# Nanobody edits against a Nitratidesulfovibrio head-tail joining protein

Target, the head-tail joining protein from Nitratidesulfovibrio: MNLRDRVRADSARIFASPFAVPVAFIPCDGPAISVRGIWREGEQLVDAGDYLQVSSAAISLTVRRADLGHRLPVIGEDRVEFEGAAYTVADVQPKHPDLWEIRLHRRQA

Starting nanobody, numbered sequentially along its chain: QVQLVESGGGLVQAGGSLRLACIASGRTSGIIPIAWFRQAPGKEREFVAAIMWNGRRTYYGESVKGRFTISRDNAKNTVYLQMNRLKPEDTAVYFCAALVDGLDDDSDDPFEWFWGQGTQVTVSS

Here is the predicted structure of the unmutated complex.
Amino acid sequence: MNLRDRVRADSARIFASPFAVPVAFIPCDGPAISVRGIWREGEQLVDAGDYLQVSSAAISLTVRRADLGHRLPVIGEDRVEFEGAAYTVADVQPKHPDLWEIRLHRRQA
Amino acid sequence: QVQLVESGGGLVQAGGSLRLACIASGRTSGIIPIAWFRQAPGKEREFVAAIMWNGRRTYYGESVKGRFTISRDNAKNTVYLQMNRLKPEDTAVYFCAALVDGLDDDSDDPFEWFWGQGTQVTVSS
Repeated sequence: MNLRDRVRADSARIFASPFAVPVAFIPCDGPAISVRGIWREGEQLVDAGDYLQVSSAAISLTVRRADLGHRLPVIGEDRVEFEGAAYTVADVQPKHPDLWEIRLHRRQA
Repeated sequence: QVQLVESGGGLVQAGGSLRLACIASGRTSGIIPIAWFRQAPGKEREFVAAIMWNGRRTYYGESVKGRFTISRDNAKNTVYLQMNRLKPEDTAVYFCAALVDGLDDDSDDPFEWFWGQGTQVTVSS
């Protein structure tokens, strides 16, 4: 028998793995929190009906809600630092009850 | 769902080179990395290398650093593992795997590994 096409992964193992990176999450109302998150950059595709879209870079950070004390990130106020660059929280999507998917905009220096 | 097909395995003499390919198809939008793992008979599965789907970060196991290179061809949804200066201890079944999020399922875990069938690499002395 084949491995199945899919095997569920333990989230704790994923966030301890190299696929999660250390970042500084900086609440507007508290000290920075060192957390591990899944960092992704990609194109943002817009379906324009007749042909494919205008693309732009999209940055997301997925973190466990527990690692932020179950605090909802504050759009426009909370920040993230990663690899010497600073970012502002632009959106928060609750894809899973245990995770925040945080959209980021790079801060202009 | 995402499906992965490996190719490029075979028999090679020590010191030689092989290039493995992992072709991703289906719903690839949720892939976090593509990774290569290997398993020799009687041993546990070992991490070999990974590349983040956007191609910007790569990771290598200690035993392959400096000899193996992972890369991605965005146009073909294909990840390559270039294996140089092969040693008999590199002999294993090599598996391509994708870690995916964004499943439609509201289950306990939001992440899932999808595995290929594996390709045999044999390095003769």

All structures and effects on binding described here are computed, not measured.

## Step 1: Ala50 and Arg56

Changing Ala50 to Asp and Arg56 to Trp, both in the binder's CDR2, sharply decreases predicted affinity relative to the template, the best design so far. No reliable binding pose emerges. Ala50 lies against target Phe19, where a carboxylate is plausibly a poor fit, while Arg56 has no stable contact. The two effects cannot be separated, and the starting design remains the template.

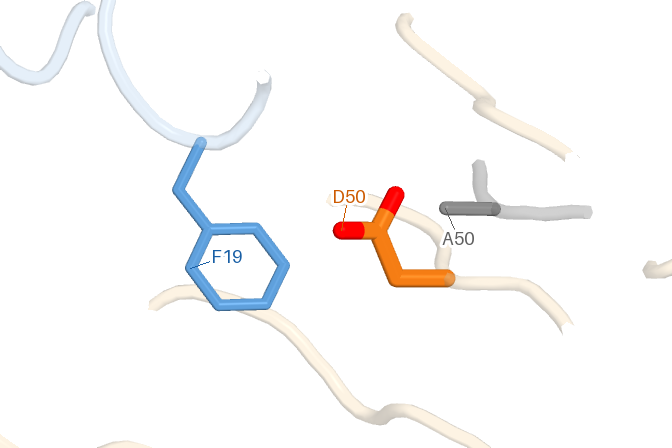
Ala50 to Asp beside target Phe19, with the old side chain in gray, the new one in orange and the target in blue. Each close-up shows one of several predicted models, with close polar atoms joined by dashes; only those that persist from model to model count as bonds in the text.

## Step 2: Ala35 and Pro110

Ala35 to Val in CDR1, with Pro110 to Leu in CDR3, is predicted to be neutral. Val35 newly reaches target Phe19, and Leu110 rests on target His96 and Leu99 as the proline does. However, binder Asp108 loses its backbone hydrogen bond to target His96, and binder Phe111 and Glu112 lose some packing. Gains and losses may cancel, and neither edit is kept.

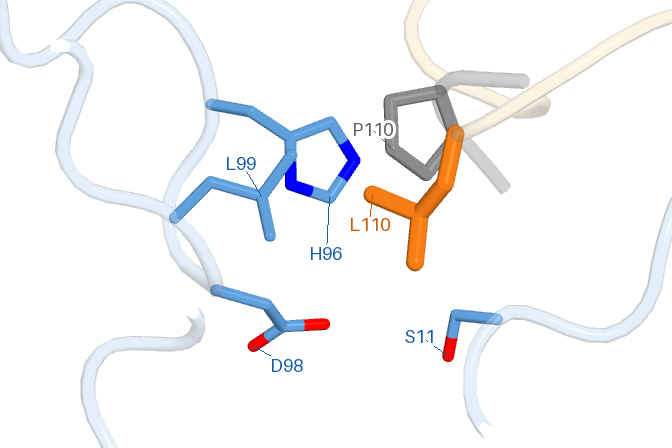
Pro110 to Leu near target Ser11, His96, Asp98 and Leu99.

## Step 3: Tyr59

Tyr59 to Trp in CDR2 leaves predicted affinity essentially unchanged. The larger ring keeps the contact with target Pro18 and extends to Phe19, while binder Glu112 loses its packing against target Arg8. Either aromatic residue appears to suit this nonpolar loop, and the template keeps Tyr59.

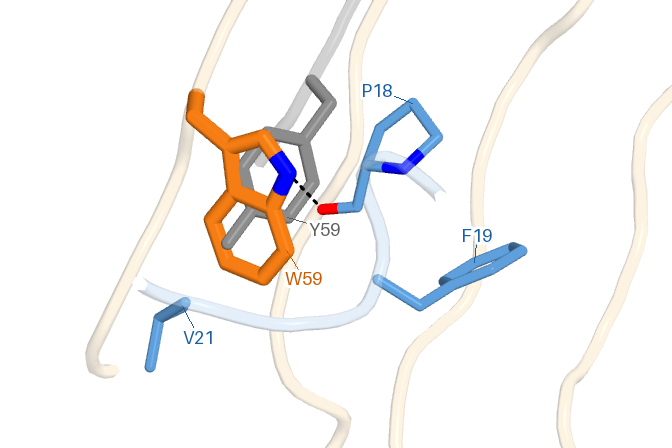
Tyr59 to Trp near target Pro18, Phe19 and Val21.

## Step 4: Asp109 and Phe111

The predicted effect of Asp109 to Gly with Phe111 to Arg, both in CDR3, is strongly negative. The variant has no dependable pose. In the template, Asp109 contacts target Ala9, while Phe111 forms a backbone hydrogen bond with Ala9 and nestles among target Ser11, Ile14, Phe15, Ile38 and Leu99. A charge in this largely hydrophobic pocket is a likely cause, although glycine may also loosen the loop. Both edits are discarded.

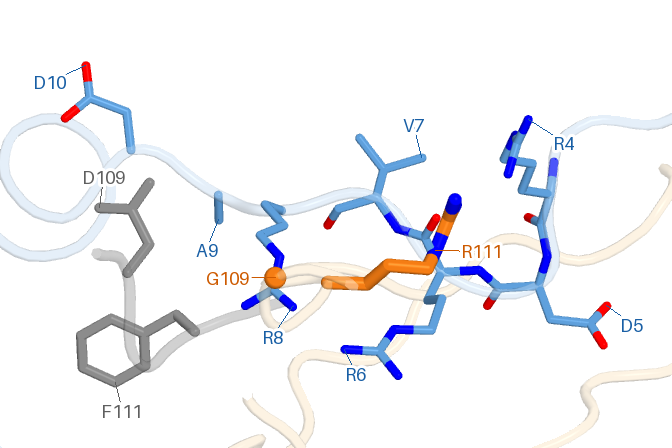
Phe111 to Arg and Asp109 to Gly, laid onto the earlier design's pose beside target Arg4 through Asp10.

## Step 5: Arg56 and Arg57

With Arg56 to Trp and Arg57 to Glu in CDR2, predicted affinity decreases. Position 56 lacks a stable contact before and after. Arg57 lies against target Trp39, whereas Glu57 sits near the like charge of target Glu83. Repulsion is a reasonable explanation, but Trp56 may also contribute. The template is unchanged.

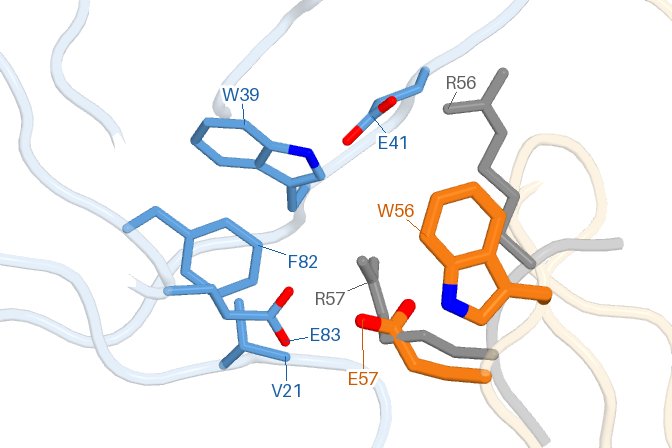
Arg57 to Glu and Arg56 to Trp near target Val21, Trp39, Glu41, Phe82 and Glu83.

## Step 6: Asp109

Asp109 to Glu in CDR3 is predicted to be beneficial. Aspartate contacts target Ala9, while glutamate lies along target Arg8 and forms a hydrogen bond with Ser11. The extra methylene probably lets the carboxylate reach better polar partners. Glu109 enters the template.

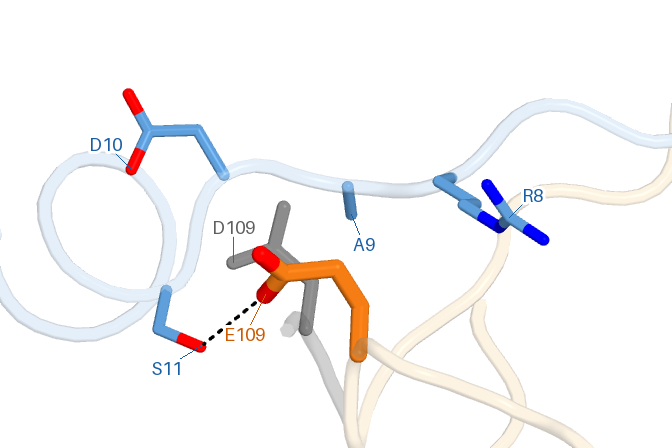
Asp109 to Glu near target Arg8, Ala9, Asp10 and Ser11.

## Step 7: Gly55 and Asp104

Predicted affinity increases with Gly55 to Ile in CDR2 and Asp104 to Gln in CDR3. Gly55 only grazes target Glu41, whereas Ile55 places a hydrophobic side chain against target Trp39. Asp104 has no stable partner, and Gln104 lightly brushes target Arg40, Lys95 and Glu101. Binder Asn54 also gains a hydrogen bond to the backbone of target Glu41. Either edit could supply the gain, and both are carried forward.

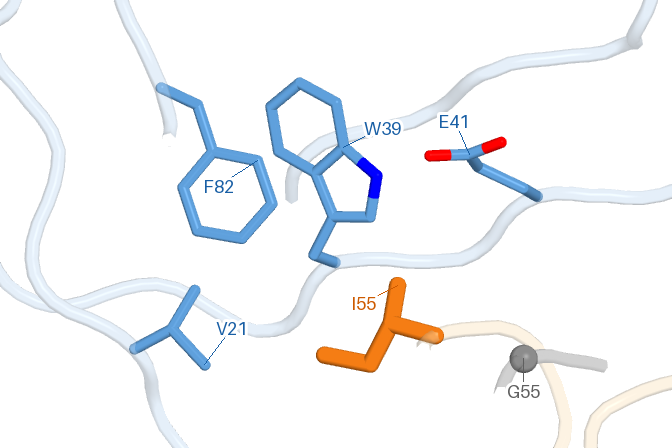
Gly55 to Ile near target Val21, Trp39, Glu41 and Phe82.

## Step 8: Arg57

Arg57 to Thr in CDR2 is predicted to be deleterious. In the current template, Arg57 lies against target Val21 and forms a salt bridge with Glu83. The short, uncharged threonine does neither, and binder Trp115 also loses contact with target Asp5. Together with step 5, this suggests that a long, positive side chain suits the site. Arg57 stays.

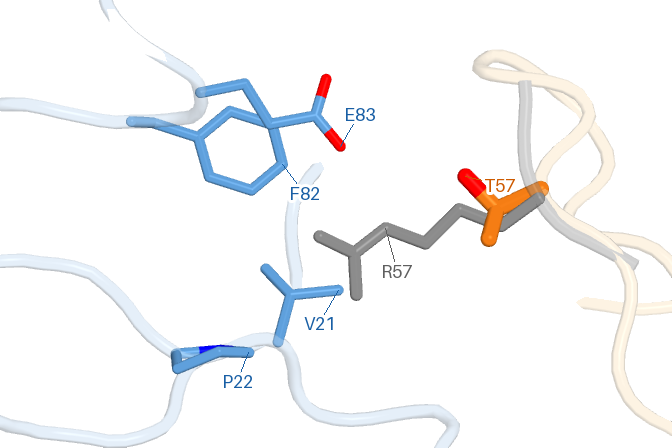
Arg57 to Thr near target Val21, Pro22, Phe82 and Glu83.

## Step 9: Phe111

Changing Phe111 to Ile in CDR3 causes a large decrease in predicted affinity. No credible pose remains. Isoleucine is hydrophobic, but its smaller, branched side chain presumably cannot fill the space among target Ser11, Ile14, Phe15 and Ile38 as the flat ring does. Shape therefore seems to matter here as well as hydrophobicity, and Phe111 is retained.

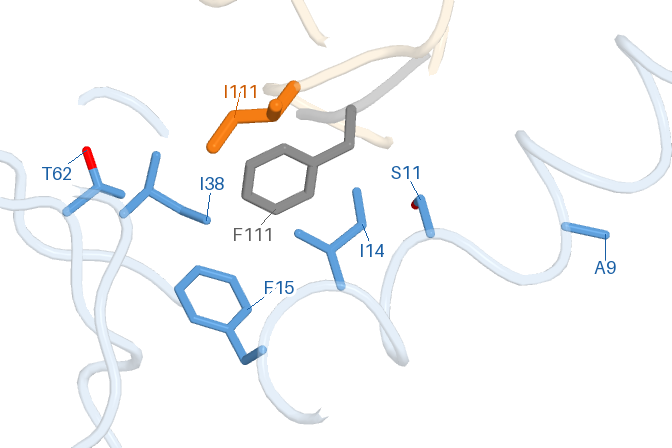
Phe111 to Ile among target Ala9, Ser11, Ile14, Phe15, Ile38 and Thr62.

## Step 10: Leu99 and Glu109

Leu99 to Met and Glu109 to Ser, both in the binder's CDR3, have a strongly negative predicted effect. Met99 keeps the leucine's contact with target Ile14 and adds Phe19. Ser109 still touches target Arg8 but cannot form the salt bridge that Glu109 now makes there. Binder Tyr59, Phe111 and Trp115 also lose contacts. The missing charge is a plausible cause, though methionine may disturb the fit as well. Neither edit is adopted.

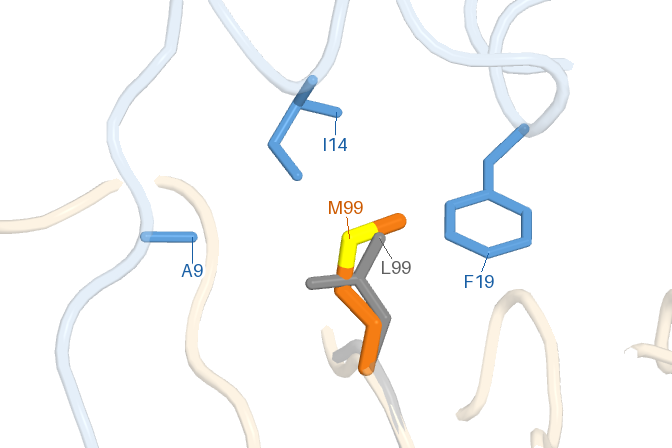
Binder Leu99 to Met near target Ala9, Ile14 and Phe19.

## Step 11: Gln104 and Asp106

Predicted affinity decreases when Gln104 to Asp is combined with Asp106 to Pro in CDR3. Asp104 trades the glutamine's light contacts for a salt bridge with target Lys95, and position 106 has no stable partner in either form. Meanwhile, binder Glu109 loses its salt bridge with target Arg8, and binder Trp113 leaves target Ala9. A loop reshaped by proline could explain this, but the edits are not separated. The template stands.

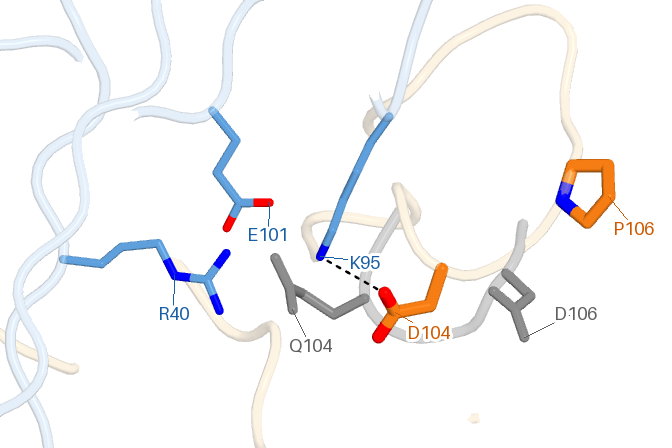
Gln104 to Asp and Asp106 to Pro, with target Arg40, Lys95 and Glu101.

## Step 12: Pro33 and Asp101

Pro33 to Phe in CDR1, with Asp101 to Gly in CDR3, is predicted to be strongly deleterious. Phe33 contacts target Phe19 as proline does, but around that ring binder Phe47 gains contact and binder Trp113 loses it. Gly101 gives up the salt bridge with target Arg40, although it also removes a like charge near target Glu101. Both the lost bridge and crowding at Phe19 may contribute, and the pair is dropped.

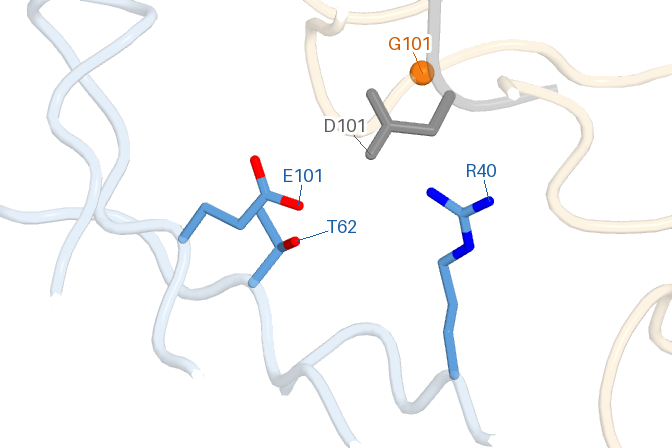
Binder Asp101 to Gly near target Arg40, Thr62 and Glu101.

## Step 13: Pro110

For Pro110 to Glu in CDR3, the predicted effect is negative. Glutamate keeps the contacts with target His96 and Leu99, reaches Val7, and adds hydrogen bonds to Ser11 and His96. However, binder Phe111 loses its backbone bond with target Ala9, and binder Asn54 and Glu112 also lose interactions. Since leucine is tolerated in step 2, the likelier problem is a charge in a partly nonpolar site rather than the loss of proline's rigidity. Pro110 remains.

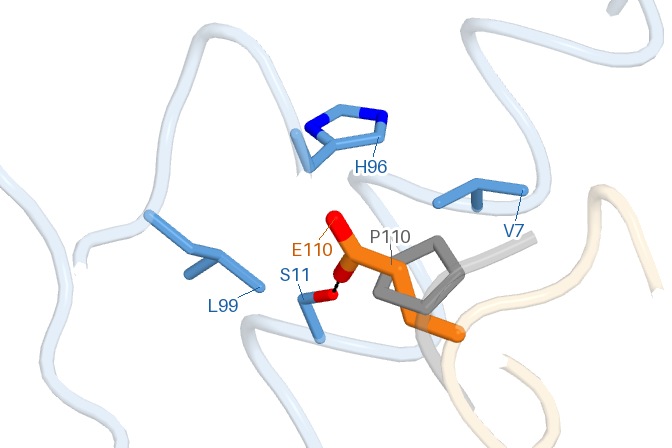
Pro110 to Glu near target Val7, Ser11, His96 and Leu99.

## Step 14: Phe114

Phe114 to Glu in CDR3 is predicted to be neutral. Both side chains lie against target Arg6, and glutamate adds a salt bridge. That bridge may only compensate for the lost aromatic surface, particularly as binder Glu112 already pairs with this arginine. The template keeps Phe114.

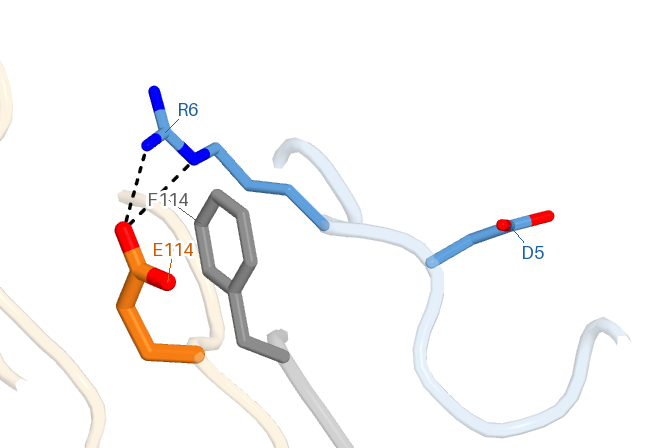
Phe114 to Glu beside target Asp5 and Arg6.

## Step 15: Gly30 and Asn54

Gly30 to Ser in CDR1 and Asn54 to Ser in CDR2 together increase predicted affinity. Ser30 lightly touches target Arg40, where glycine has no stable contact. Ser54 preserves the asparagine's packing and hydrogen bond at target Glu41 and adds contact with Arg40. Binder Ser29 also gains a backbone hydrogen bond to that arginine. The loops appear to fit more closely around it, although neither edit can be credited alone. Both join the template.

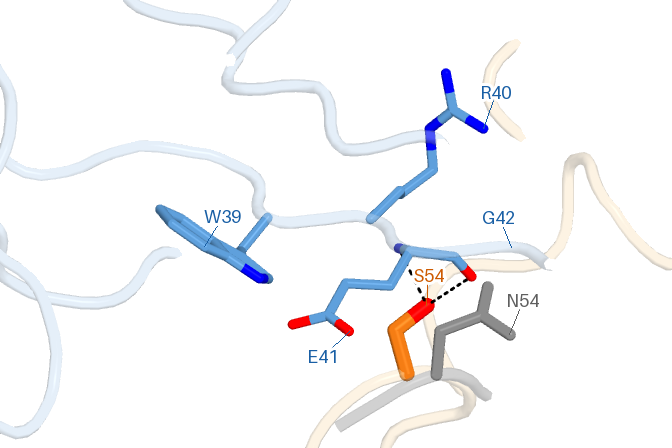
Asn54 to Ser near target Trp39, Arg40, Glu41 and Gly42.

## Step 16: Ile31 and Leu103

Ile31 to Val in CDR1, with Leu103 to Asp in CDR3, decreases predicted affinity. Position 31 skims target Arg40 in both forms. Leu103 rests on target His96, whereas Asp103 leaves it and only grazes Lys95. Binder Ser29 loses its bond to target Arg40, and binder Ile55 loses contact with target Phe82. Lost nonpolar packing at position 103 is a plausible cause, and neither edit is kept.

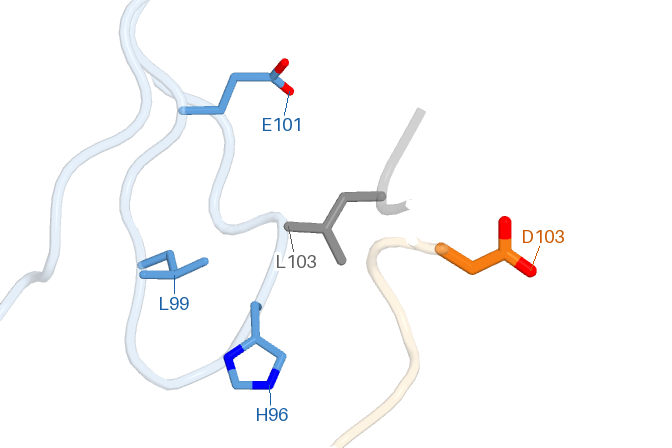
Leu103 to Asp near target His96, Leu99 and Glu101.

## Step 17: Arg56 and Leu103

Combining Arg56 to Gly in CDR2 with Leu103 to Asp in CDR3 has a strongly negative predicted effect. Position 56 has no stable contact either way, and Asp103 again abandons target His96. Binder Asp101 gains a salt bridge with target Lys95, but binder Glu109 loses its bridge with target Arg8, and binder Tyr59 leaves target Phe19. The larger drop than in step 16 suggests that Gly56 adds a cost. The template is retained.

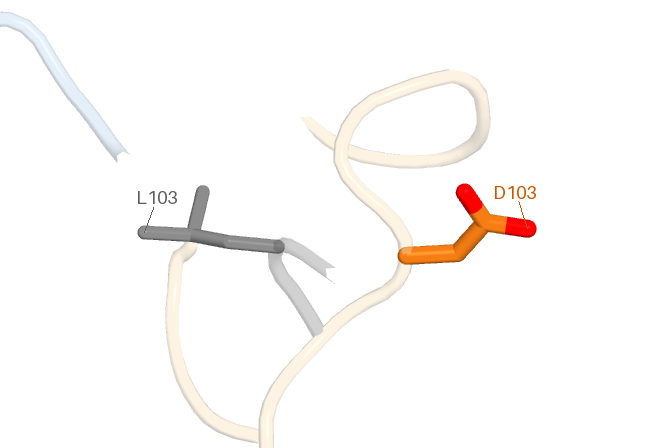
Leu103 to Asp, with the old binder laid onto the new pose and no target residue close enough to draw.

## Step 18: Ile31

On its own, Ile31 to Val in CDR1 makes no appreciable difference to predicted affinity. Only a marginal contact with target Arg40 disappears. This points to Leu103 to Asp as the main source of the decrease in step 16. Ile31 stays.

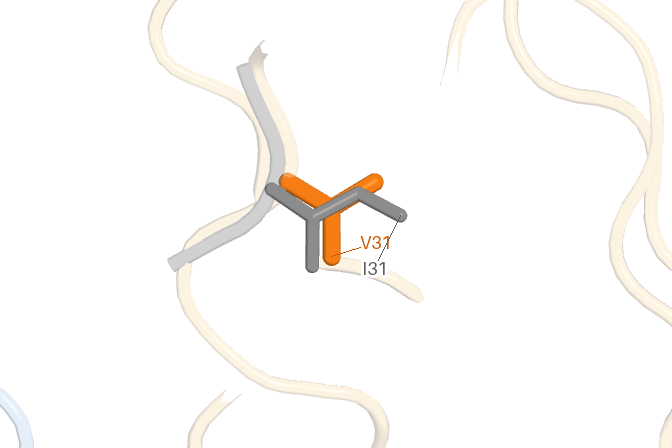
Ile31 to Val, with no target residue close enough to draw.

## Step 19: Arg56

Arg56 to Gly alone, in CDR2, is predicted to be deleterious. Neither residue has a stable target partner, so direct contacts do not explain the result. Binder Tyr59 again loses target Phe19, which may reflect an indirect effect on the loop's shape. Both edits in step 17 thus probably carry a cost, and Arg56 is kept.

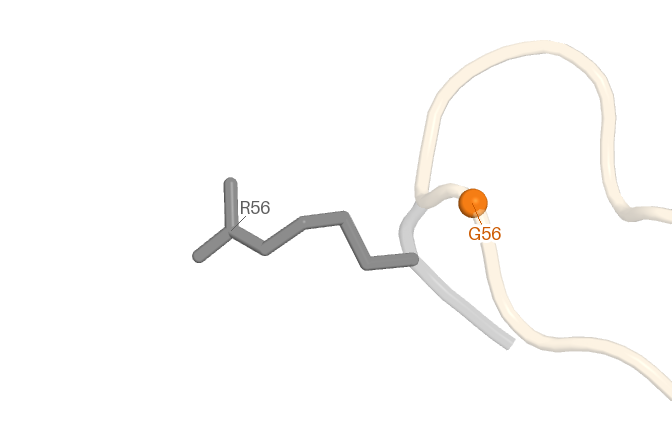
Arg56 to Gly, with no target residue close enough to draw.

## The resulting design

The best design overall is the template from step 15: QVQLVESGGGLVQAGGSLRLACIASGRTSSIIPIAWFRQAPGKEREFVAAIMWSIRRTYYGESVKGRFTISRDNAKNTVYLQMNRLKPEDTAVYFCAALVDGLQDDSDEPFEWFWGQGTQVTVSS

It carries Gly30 to Ser, Asn54 to Ser, Gly55 to Ile, Asp104 to Gln and Asp109 to Glu. Its predicted affinity is much higher than that of the starting design, and the modelled interface is moderately confident.

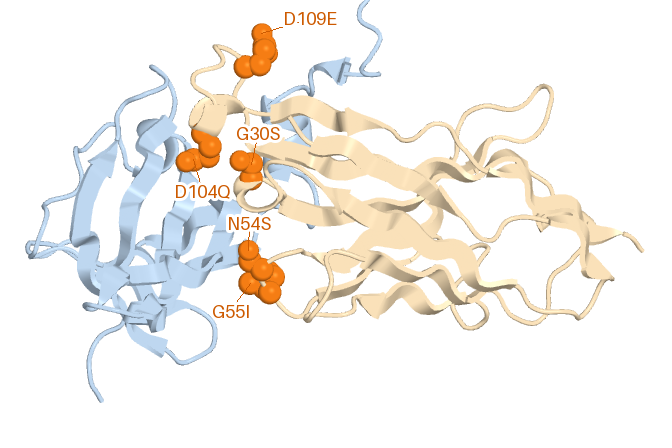
The final complex, with the target in pale blue, the binder in pale orange and side chains that differ from the start as orange spheres.

## What the predictions favor

The predictions favor an aromatic anchor at binder position 111, set among target Ser11, Ile14, Phe15 and Ile38. Backbone hydrogen bonds from binder Phe111, Trp113 and Trp115 pair this stretch with target Ala9, Val7 and Asp5. Nonpolar packing surrounds it: binder Leu99 meets target Ile14, binder Leu103 and Pro110 meet target His96, and binder Ile55 meets target Trp39 and Phe82. Target Phe19 is covered by binder Pro33, Ala50, Met52, Trp113 and an aromatic residue at 59.

The favored charges complement the target's. Binder Asp101, Glu109 and Glu112 pair with target Arg40, Arg8 and Arg6, respectively, and binder Arg57 pairs with target Glu83. Position 109 does better with glutamate than with the shorter aspartate. Small polar residues at binder positions 29, 30 and 54 fit around target Arg40 and Glu41, and the uncharged binder Gln104 forms a hydrogen bond with target Glu101.

The predictions argue against replacing binder Phe111, shortening or reversing the charge of Arg57, or placing acids at 103, 110 and probably 50. Glycine at 56 is also disfavored, even though that position has no stable target contact. An added salt bridge or hydrogen bond brings no predicted gain here when it comes at the expense of existing packing or bonds.